Designing a nanobody against UPF0434 protein HPKKFMNG_03024

The target is the bacterial UPF0434 protein HPKKFMNG_03024: MAETANTVDPELLALLVCPLSRRPLVQVGDRLLCYESRKAYRIEDGIPIMLVEEATDIPESELPDPYKGKPAVTSPEPYPAE

The starting nanobody, numbered sequentially along its chain, is: DVQLVESGGGLVQAGGSLRLSCAASGFTFDNYLDYWGRQAPGKGREWVSGINWDGSRTAYASSVKGRFTISRDNAKNTLYLQMNNLKPEDTALYYCVKLRFGSREDAGPDAKPAYWGQGTQVTVSS

Co-folded model of the target and the binder:
């Protein structure tokens, strides 16, 4: 099993947002995940790939419970929240 | 073709200052997050500082916070790194990266996810 050689510096991660939803990202292994948009972004040679067309979808089974069953955020505009 | 050319490196005494430049050319779109990385001899690459696509946020590695300042001049397509109070452990090849950031509507068929230059050497003597 390969080590996570593509770990992003936490300060750089804090500077990044999901390019689809503009919501926060978390790093899980060698990927950057936005649970709100259900998009995962890969890291290549230490460089995060921040293009929406290169993203993959996070399956429902891999979402934390607060995000299960909720619609994916697909735009940068805030949803009306209560 | 996109090109990034770093300059401003050199040999400097500890406590000194340098200003690095990263001149960009060939861009047809401005949705990039820019950052500086460095690689010391025998070590992996280390992220140093970044500035987001609209310039509203900057961030720094803890090892350089308070000493280095990133800035960008959009009229000149140039990214800067002001490095003050340099230390021998800052010795490295410094390179800039333009990280493409975009929605699917902004992506072109030929867009690369990132561009980087060959770097400029900074050597800090004790």
């Amino acid at each position: 099993m390969a080590e996570t050689a593509n770990t992003v510096d936490p300060e750089l991660l804090a500077l990044l947002v999901c390019p689809l939803s503009r919501r926060p990202l978390v790093q899980v292994g060698d990927r950057l995940l936005c649970y709100e948009s259900r998009k995962a972004y890969r890291i290549e040679d230490g460089i995060p790939i921040m293009l929406v067309e290169e993203a993959t979808d996070i399956p429902e089974s891999e979402l934390p419970d607060p995000y299960k069953g909720k619609p994916a955020v697909t735009s940068p505009e805030p949803y009306p929240a209560e | 073709d996109v090109q990034l050319v770093e300059s401003g490196g050199g040999l400097v005494q500890a406590g000194g200052s340098l200003r690095l430049s990263c001149a960009a050319s060939g861009f047809t779109f401005d949705n990039y997050l820019d950052y500086w990385g460095r690689q010391a001899p025998g070590k992996g690459r280390e992220w140093v500082s970044g500035i987001n696509w609209d310039g509203s946020r900057t961030a720094y590695a803890s090892s350089v916070k308070g000493r280095f300042t990133i800035s960008r001049d959009n009229a000149k397509n140039t990214l800067y790194l002001q490095m003050n109070n340099l230390k021998p452990e800052d010795t490295a090849l410094y390179y800039c990266v333009k990280l493409r950031f975009g929605s699917r509507e902004d992506a072109g068929p030929d867009a690369k996810p990132a561009y980087w230059g060959q770097g400029t050497q900074v050597t800090v003597s004790s």

All structures and binding effects here are computed estimates, untested by experiment.

The first variant adds Leu99Tyr and Arg104Lys to the starting nanobody, our initial template. In a word, its predicted binding is worse. In the template's CDR3 loop, Leu99 rests against the target's Pro48 and Met50, while Arg104 lies against the target's Glu53 and hydrogen-bonds to it through the backbone. The variant cannot be placed reliably on the target, so there are no new contacts to read, and both mutations are dropped.

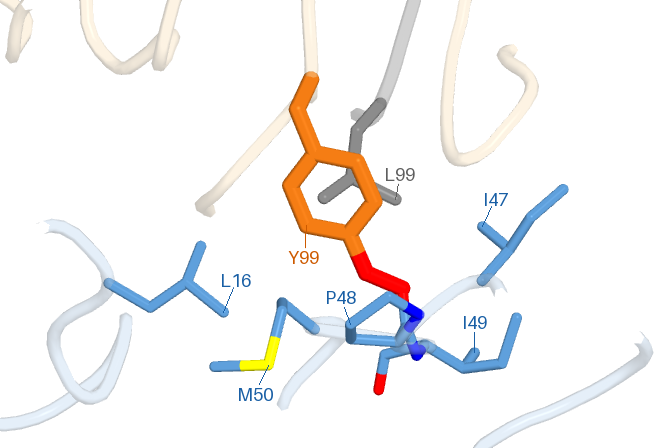
Leu99Tyr near the target's Pro48 and Met50, with the old side chain gray, the new one orange and target residues blue. Here and below, any dashes link polar atoms that lie close in one sampled model; the text follows the consensus of the predictions, so the two can differ.

In the Tyr35Phe and Arg100Met variant, the binder's predicted hold on the target is essentially unchanged. In CDR1, Phe35 settles against the target's Ile47, which the tyrosine only grazed. Met100 covers the target's Leu51 as the arginine did, suggesting that this contact relies on a nonpolar stretch of side chain more than on charge. The binder's Ser103 gains a hydrogen bond to target Glu53, but the template stays.

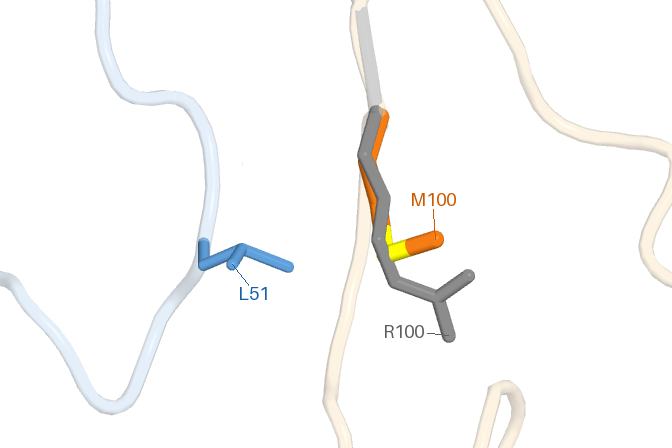
Arg100Met beside the target's Leu51.

The grip of the Arg57Ser, Phe101Leu and Arg104Asn variant is predicted to loosen. In CDR2, Ser57 loses the arginine's hydrogen bond to the backbone of target Ala14 and hardly reaches Leu15. Phe101 spanned the target's Val17, Cys18, Pro19 and Arg22, whereas Leu101 meets just Met50. Asn104 gives up the backbone bond to target Glu53. All three shorter side chains lose contacts, so none can be singled out.

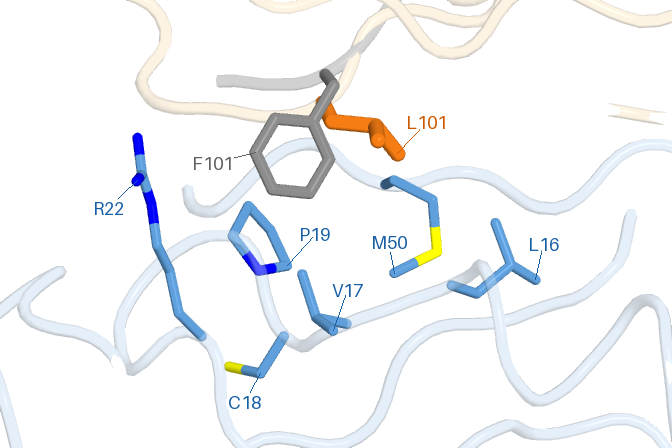
Phe101Leu among the target's Val17, Cys18, Pro19, Arg22 and Met50.

For the Gly50Tyr and Asn52Arg variant, both in CDR2, predicted affinity falls relative to the template. Tyr50 reaches the target's Leu12 and Leu15, where glycine offered almost nothing, but Arg52 loses the asparagine's contact with Leu15. The binder's Leu33 also leaves that leucine, and its Arg57 loses the bond to target Ala14. The added bulk may displace neighbors that already fit this helix.

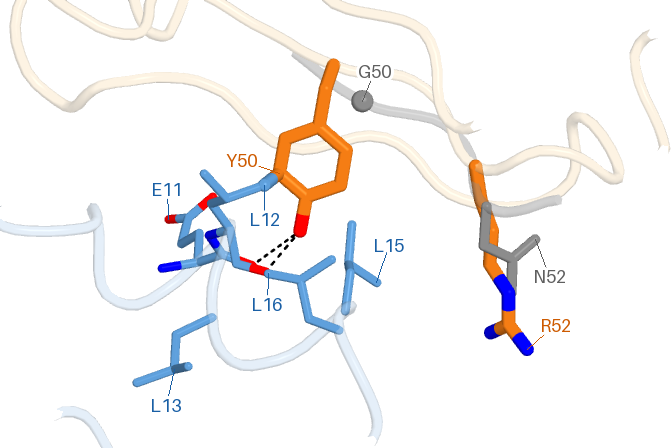
Gly50Tyr and Asn52Arg near the target's Leu12 and Leu15.

If I had to sum up the prediction for Leu99Gly with Glu105Arg in a word, it would be worse. Glycine removes the side chain that covered the target's Pro48 and Met50, and arginine reverses a charge at the fringe of the interface, near target Glu53. No dependable pose emerges. Lost hydrophobic packing is a plausible cause, though the two mutations cannot be separated.

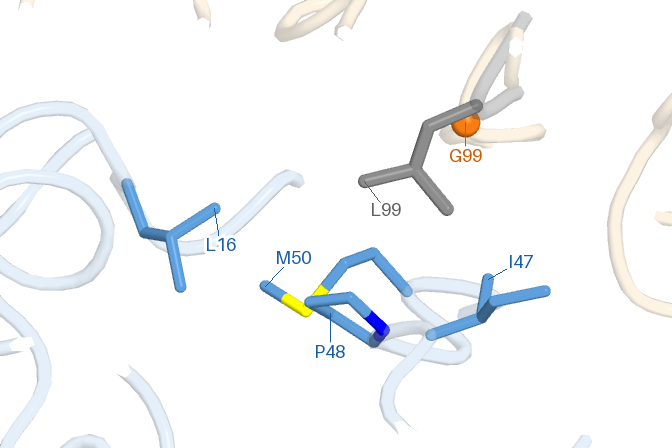
Leu99Gly near the target's Pro48 and Met50.

In the Leu99Ile and Phe101Ile variant, the modeled hold on the target is stronger. Ile99 keeps the target's Pro48 and Met50 and adds Ile47. Ile101 retains the target's Pro19 and trades the phenylalanine's other partners for Met50, while the binder's Leu33 gains target Leu12. Compact, branched side chains seem to suit this nonpolar patch. Both mutations enter the template.

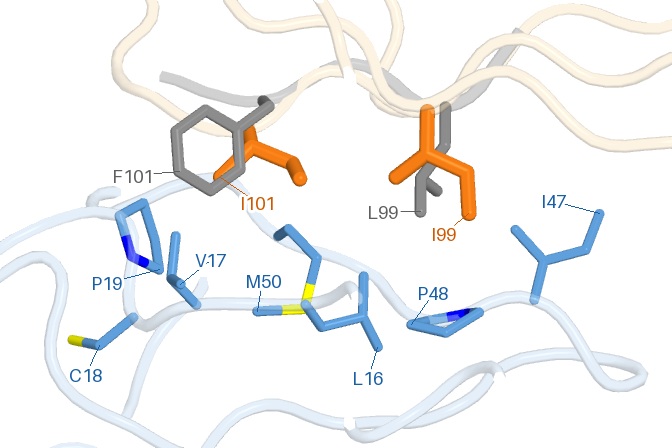
Phe101Ile and Leu99Ile with the target's Pro19, Ile47, Pro48 and Met50.

The predicted grip of the Trp53Phe and Gly102His variant loosens. In CDR2, Trp53 only skimmed the target's Arg22, and Phe53 meets its Tyr79 instead. Gly102 formed backbone-to-backbone hydrogen bonds with the target's Met50 and Val52, and His102 loses them. Such pairing needs two chains to approach closely, which is probably easiest without a side chain. The template stays.

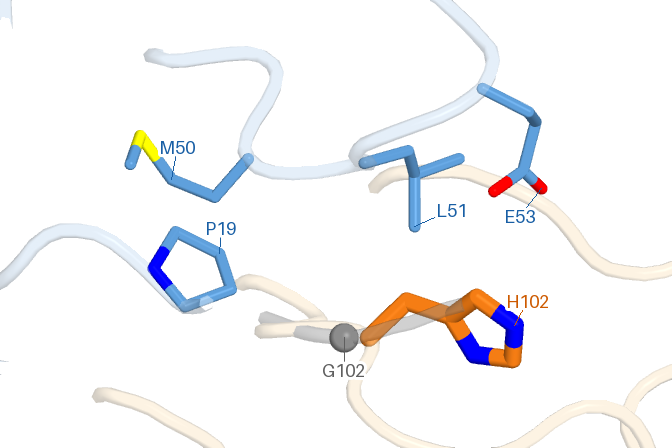
Gly102His near the target's Pro19, Met50 and Leu51.

For the Arg100Tyr and Pro113Tyr variant, computed affinity rises above the template's. Tyr100 preserves the contact with the target's Leu51. Later in CDR3, Tyr113 keeps the proline's partners, target Ile49 and Leu51, and extends to Ile47. Broad aromatic rings are a reasonable cover for these aliphatic residues. The binder's Ile101 also gains a backbone hydrogen bond to target Arg22, and its Ser103 now meets target Val52. Both tyrosines are carried forward.

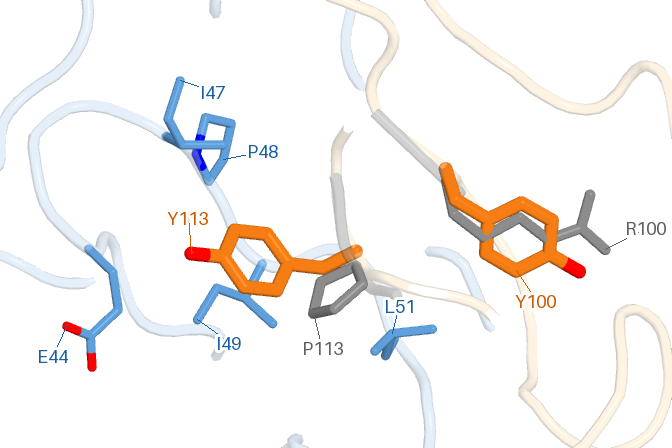
Pro113Tyr and Arg100Tyr beside the target's Ile47, Ile49 and Leu51.

Summed up briefly, the prediction for Tyr35Phe with Ser103Ala is much worse. Phe35 makes no lasting contact, and Ala103 loses the serine's contact with target Val52. The whole pose shifts: the binder's Gly102 loses its backbone pairing and Ile101 leaves target Pro19, although Arg104 gains a salt bridge to target Glu53. Tyr35Phe appeared earlier in a neutral variant, so suspicion falls on Ser103Ala, with the caveat that the template has since changed.

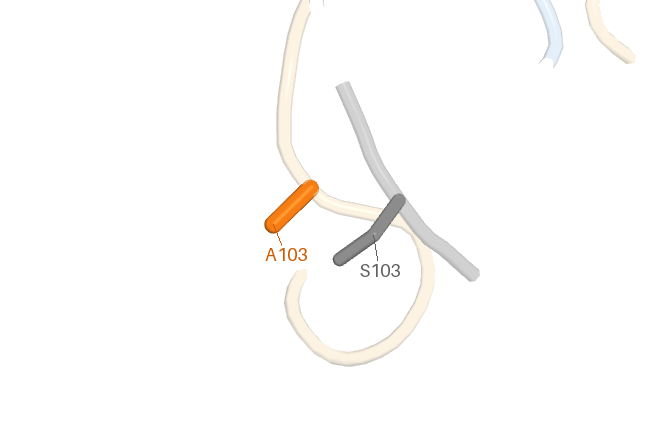
Ser103Ala, with the old binder laid onto the new pose and no target residue near enough to draw.

In the Arg57Lys and Thr58Ile variant, the binder's expected hold is about the same. Lys57 loses the arginine's hydrogen bond to target Ala14 and its close fit against Leu15, while position 58 only brushes that leucine before and after. Those CDR2 contacts therefore look dispensable here, a reminder that a visible hydrogen bond need not contribute much. Neither mutation is kept.

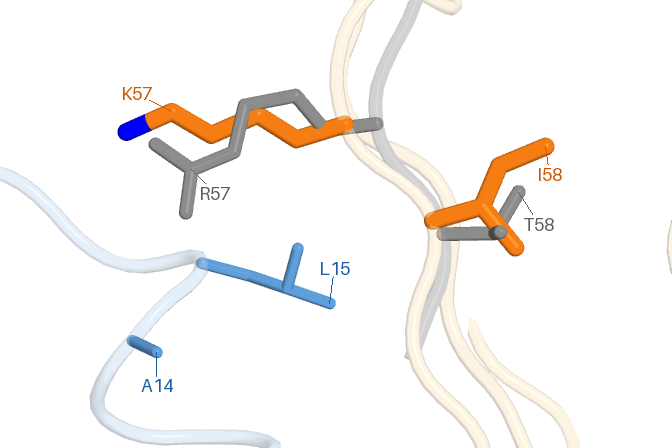
Arg57Lys and Thr58Ile near the target's Ala14 and Leu15.

The grip of the Asn31Asp, Leu33Arg and Ile101Leu variant is predicted to loosen sharply. In CDR1, Asp31 turns a faint contact with target Arg22 into a salt bridge. Arg33 stays against the target's Leu15 and Leu16 and hydrogen-bonds to the Leu15 backbone, but brings a positive charge close to Arg22. Leu101 keeps target Met50 while losing Pro19 and the bond to Arg22. Repulsion and poorer packing may together outweigh the new polar contacts.

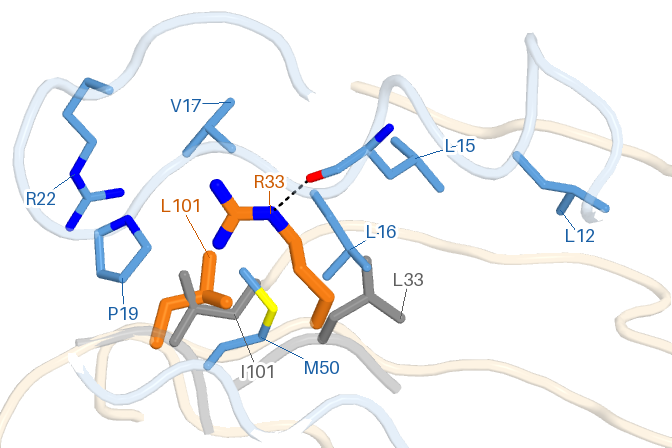
Ile101Leu and Leu33Arg with the target's Leu15, Leu16, Pro19, Arg22 and Met50.

For the Ala59Phe and Ile101Tyr variant, predicted affinity falls steeply. In CDR2, Phe59 adds the target's Leu12 to the alanine's Glu11 and Leu15. Tyr101 adds target Val17 to Pro19 and Met50, but loses the bond to Arg22. Elsewhere, the binder's Trp47, Ser103 and Tyr113 lose the target's Glu11, Val52 and Ile47, respectively. The rings may gain local contacts at the expense of the overall fit.

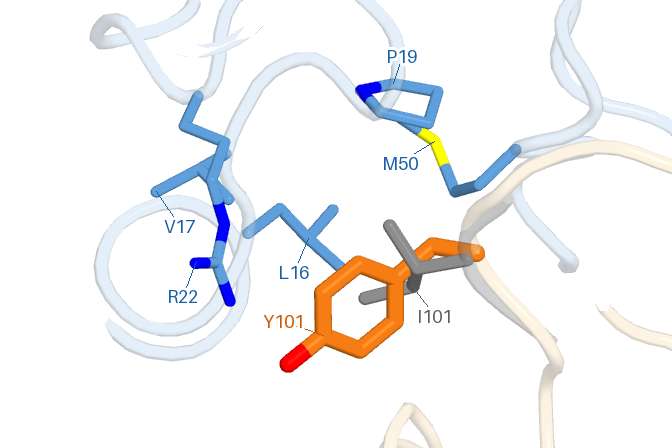
Ile101Tyr among the target's Val17, Pro19, Arg22 and Met50.

My one-word summary of the prediction for Thr58Trp, Ile99Leu and Ser103Arg is better. Trp58 grazes the target's Leu15, as the threonine did. The restored Leu99 keeps target Pro48 but gives up Ile47 and Met50, and Arg103 takes over the serine's contact with target Val52. The binder's Arg57 gains a hydrogen bond to the backbone of target Leu15. These contacts do not clearly explain the gain. All three mutations join the template.

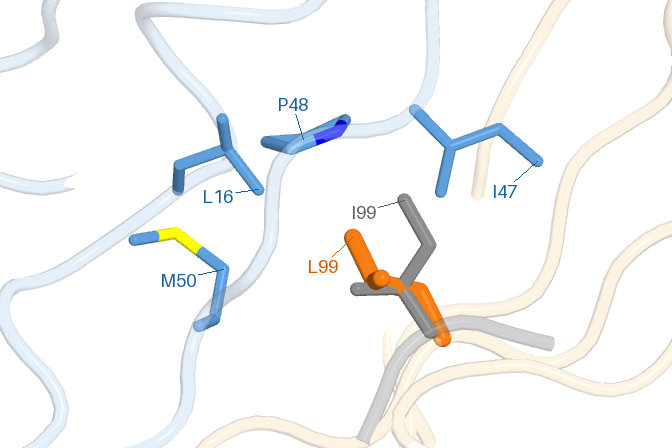
Ile99Leu near the target's Ile47, Pro48 and Met50.

In the Tyr100Ile and Gly102Val variant, the predicted hold on the target is far weaker. The template's Tyr100 covers target Leu51 and its Gly102 pairs with the target's backbone, but the variant has no trustworthy pose. Valine branches right beside the main chain and could obstruct that pairing, consistent with the histidine result, although Ile100 may share the blame.

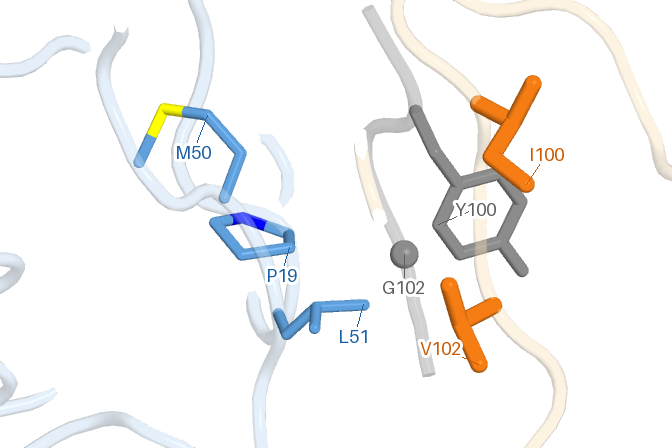
Gly102Val and Tyr100Ile, laid onto the earlier design's pose, near the target's Pro19, Met50 and Leu51.

The modeled grip of the Leu33Met and Arg104Thr variant loosens greatly. Met33 extends the leucine's contact with target Leu15 to Leu12 and Leu16. In the template, Arg104 lies against the target's Leu51 and Glu53, bonds to Glu53 through its backbone and forms a salt bridge with Glu54. Thr104 merely touches Glu53. The binder's Gly102 pairing and the contact of Ile101 with target Pro19 vanish too, suggesting that the long arginine helps anchor the loop.

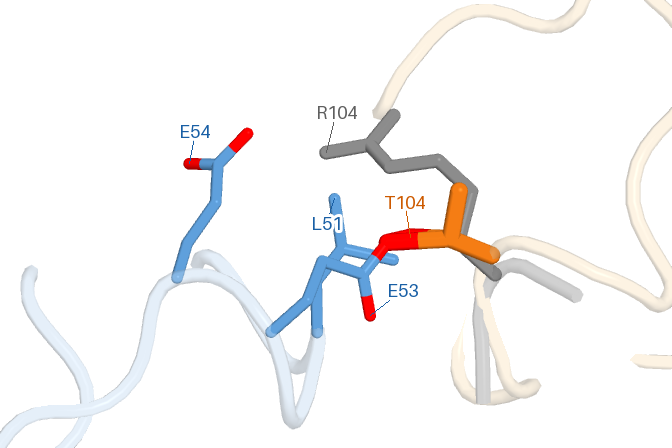
Arg104Thr beside the target's Leu51, Glu53 and Glu54.

For the Tyr100Lys and Ala114Ile variant, expected affinity falls well below the template's. Lys100 still lies on the target's Leu51, and CDR3 position 114 remains peripheral. The binder's Leu99 picks up target Ile47 as Tyr113 loses it, and Arg57 loses its bond to target Leu15. These modest changes leave the size of the drop unexplained. Charge alone is an unlikely answer, since arginine and methionine fared alike at position 100.

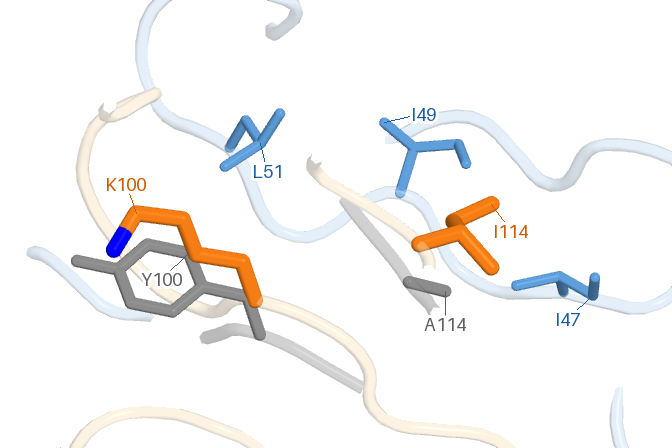
Tyr100Lys and Ala114Ile near the target's Ile47, Ile49 and Leu51.

Put briefly, the prediction for Leu33Val, Gly50Ser and Gly102Gln is much worse. Val33 keeps target Leu15 and adds Leu16, while Ser50, like the glycine, hardly touches the target. Gln102 loses the backbone bonds to the target's Met50 and Val52, and the binder's Leu99 and Ile101 come away from target Pro48 and Pro19. As with histidine and valine, a side chain at position 102 is the likeliest problem, though it is never tested alone.

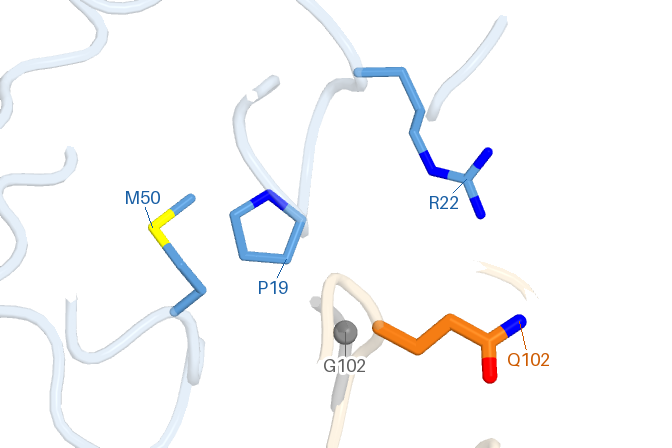
Gly102Gln near the target's Pro19, Arg22 and Met50.

The best design overall carries Thr58Trp, Arg100Tyr, Phe101Ile, Ser103Arg and Pro113Tyr, with position 99 back to leucine. It is predicted to bind far better than the starting nanobody, with a confidently modeled interface.

Its sequence is: DVQLVESGGGLVQAGGSLRLSCAASGFTFDNYLDYWGRQAPGKGREWVSGINWDGSRWAYASSVKGRFTISRDNAKNTLYLQMNNLKPEDTALYYCVKLYIGRREDAGPDAKYAYWGQGTQVTVSS

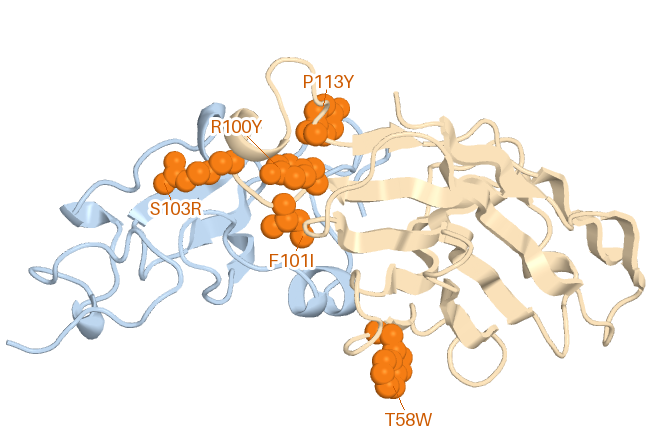
The final complex, with the target pale blue, the binder pale orange and side chains that differ from the start as orange spheres.

The predictions favor a CDR3 that pairs with the target's backbone and surrounds that pairing with nonpolar contacts. On the binder, this means glycine at 102 for target Met50 and Val52, leucine or isoleucine at 99 for Pro48, and isoleucine at 101 for Pro19 and Met50. Tyrosines at 100 and 113 together cover the target's Ile47, Ile49 and Leu51. Arginine or serine at 103 meets target Val52, and arginine at 104 engages the acidic Glu53 and Glu54.

Around the target's Glu11, Leu12 and Leu15, the predictions favor keeping the binder's Leu33, Ala59 and framework Trp47, along with the salt bridge from its Lys65 to target Glu11. Positions 57 and 58 appear more tolerant.

The models disfavor variants that put a side chain at binder position 102, replace Arg104, use leucine or tyrosine at 101 or alanine at 103, crowd the target's helix with new rings, or bring a positive charge from position 33 toward target Arg22. Because mutations always come in groups, these are inferences from patterns, and the clearest is that new local contacts do not make up for a disrupted CDR3 backbone pairing.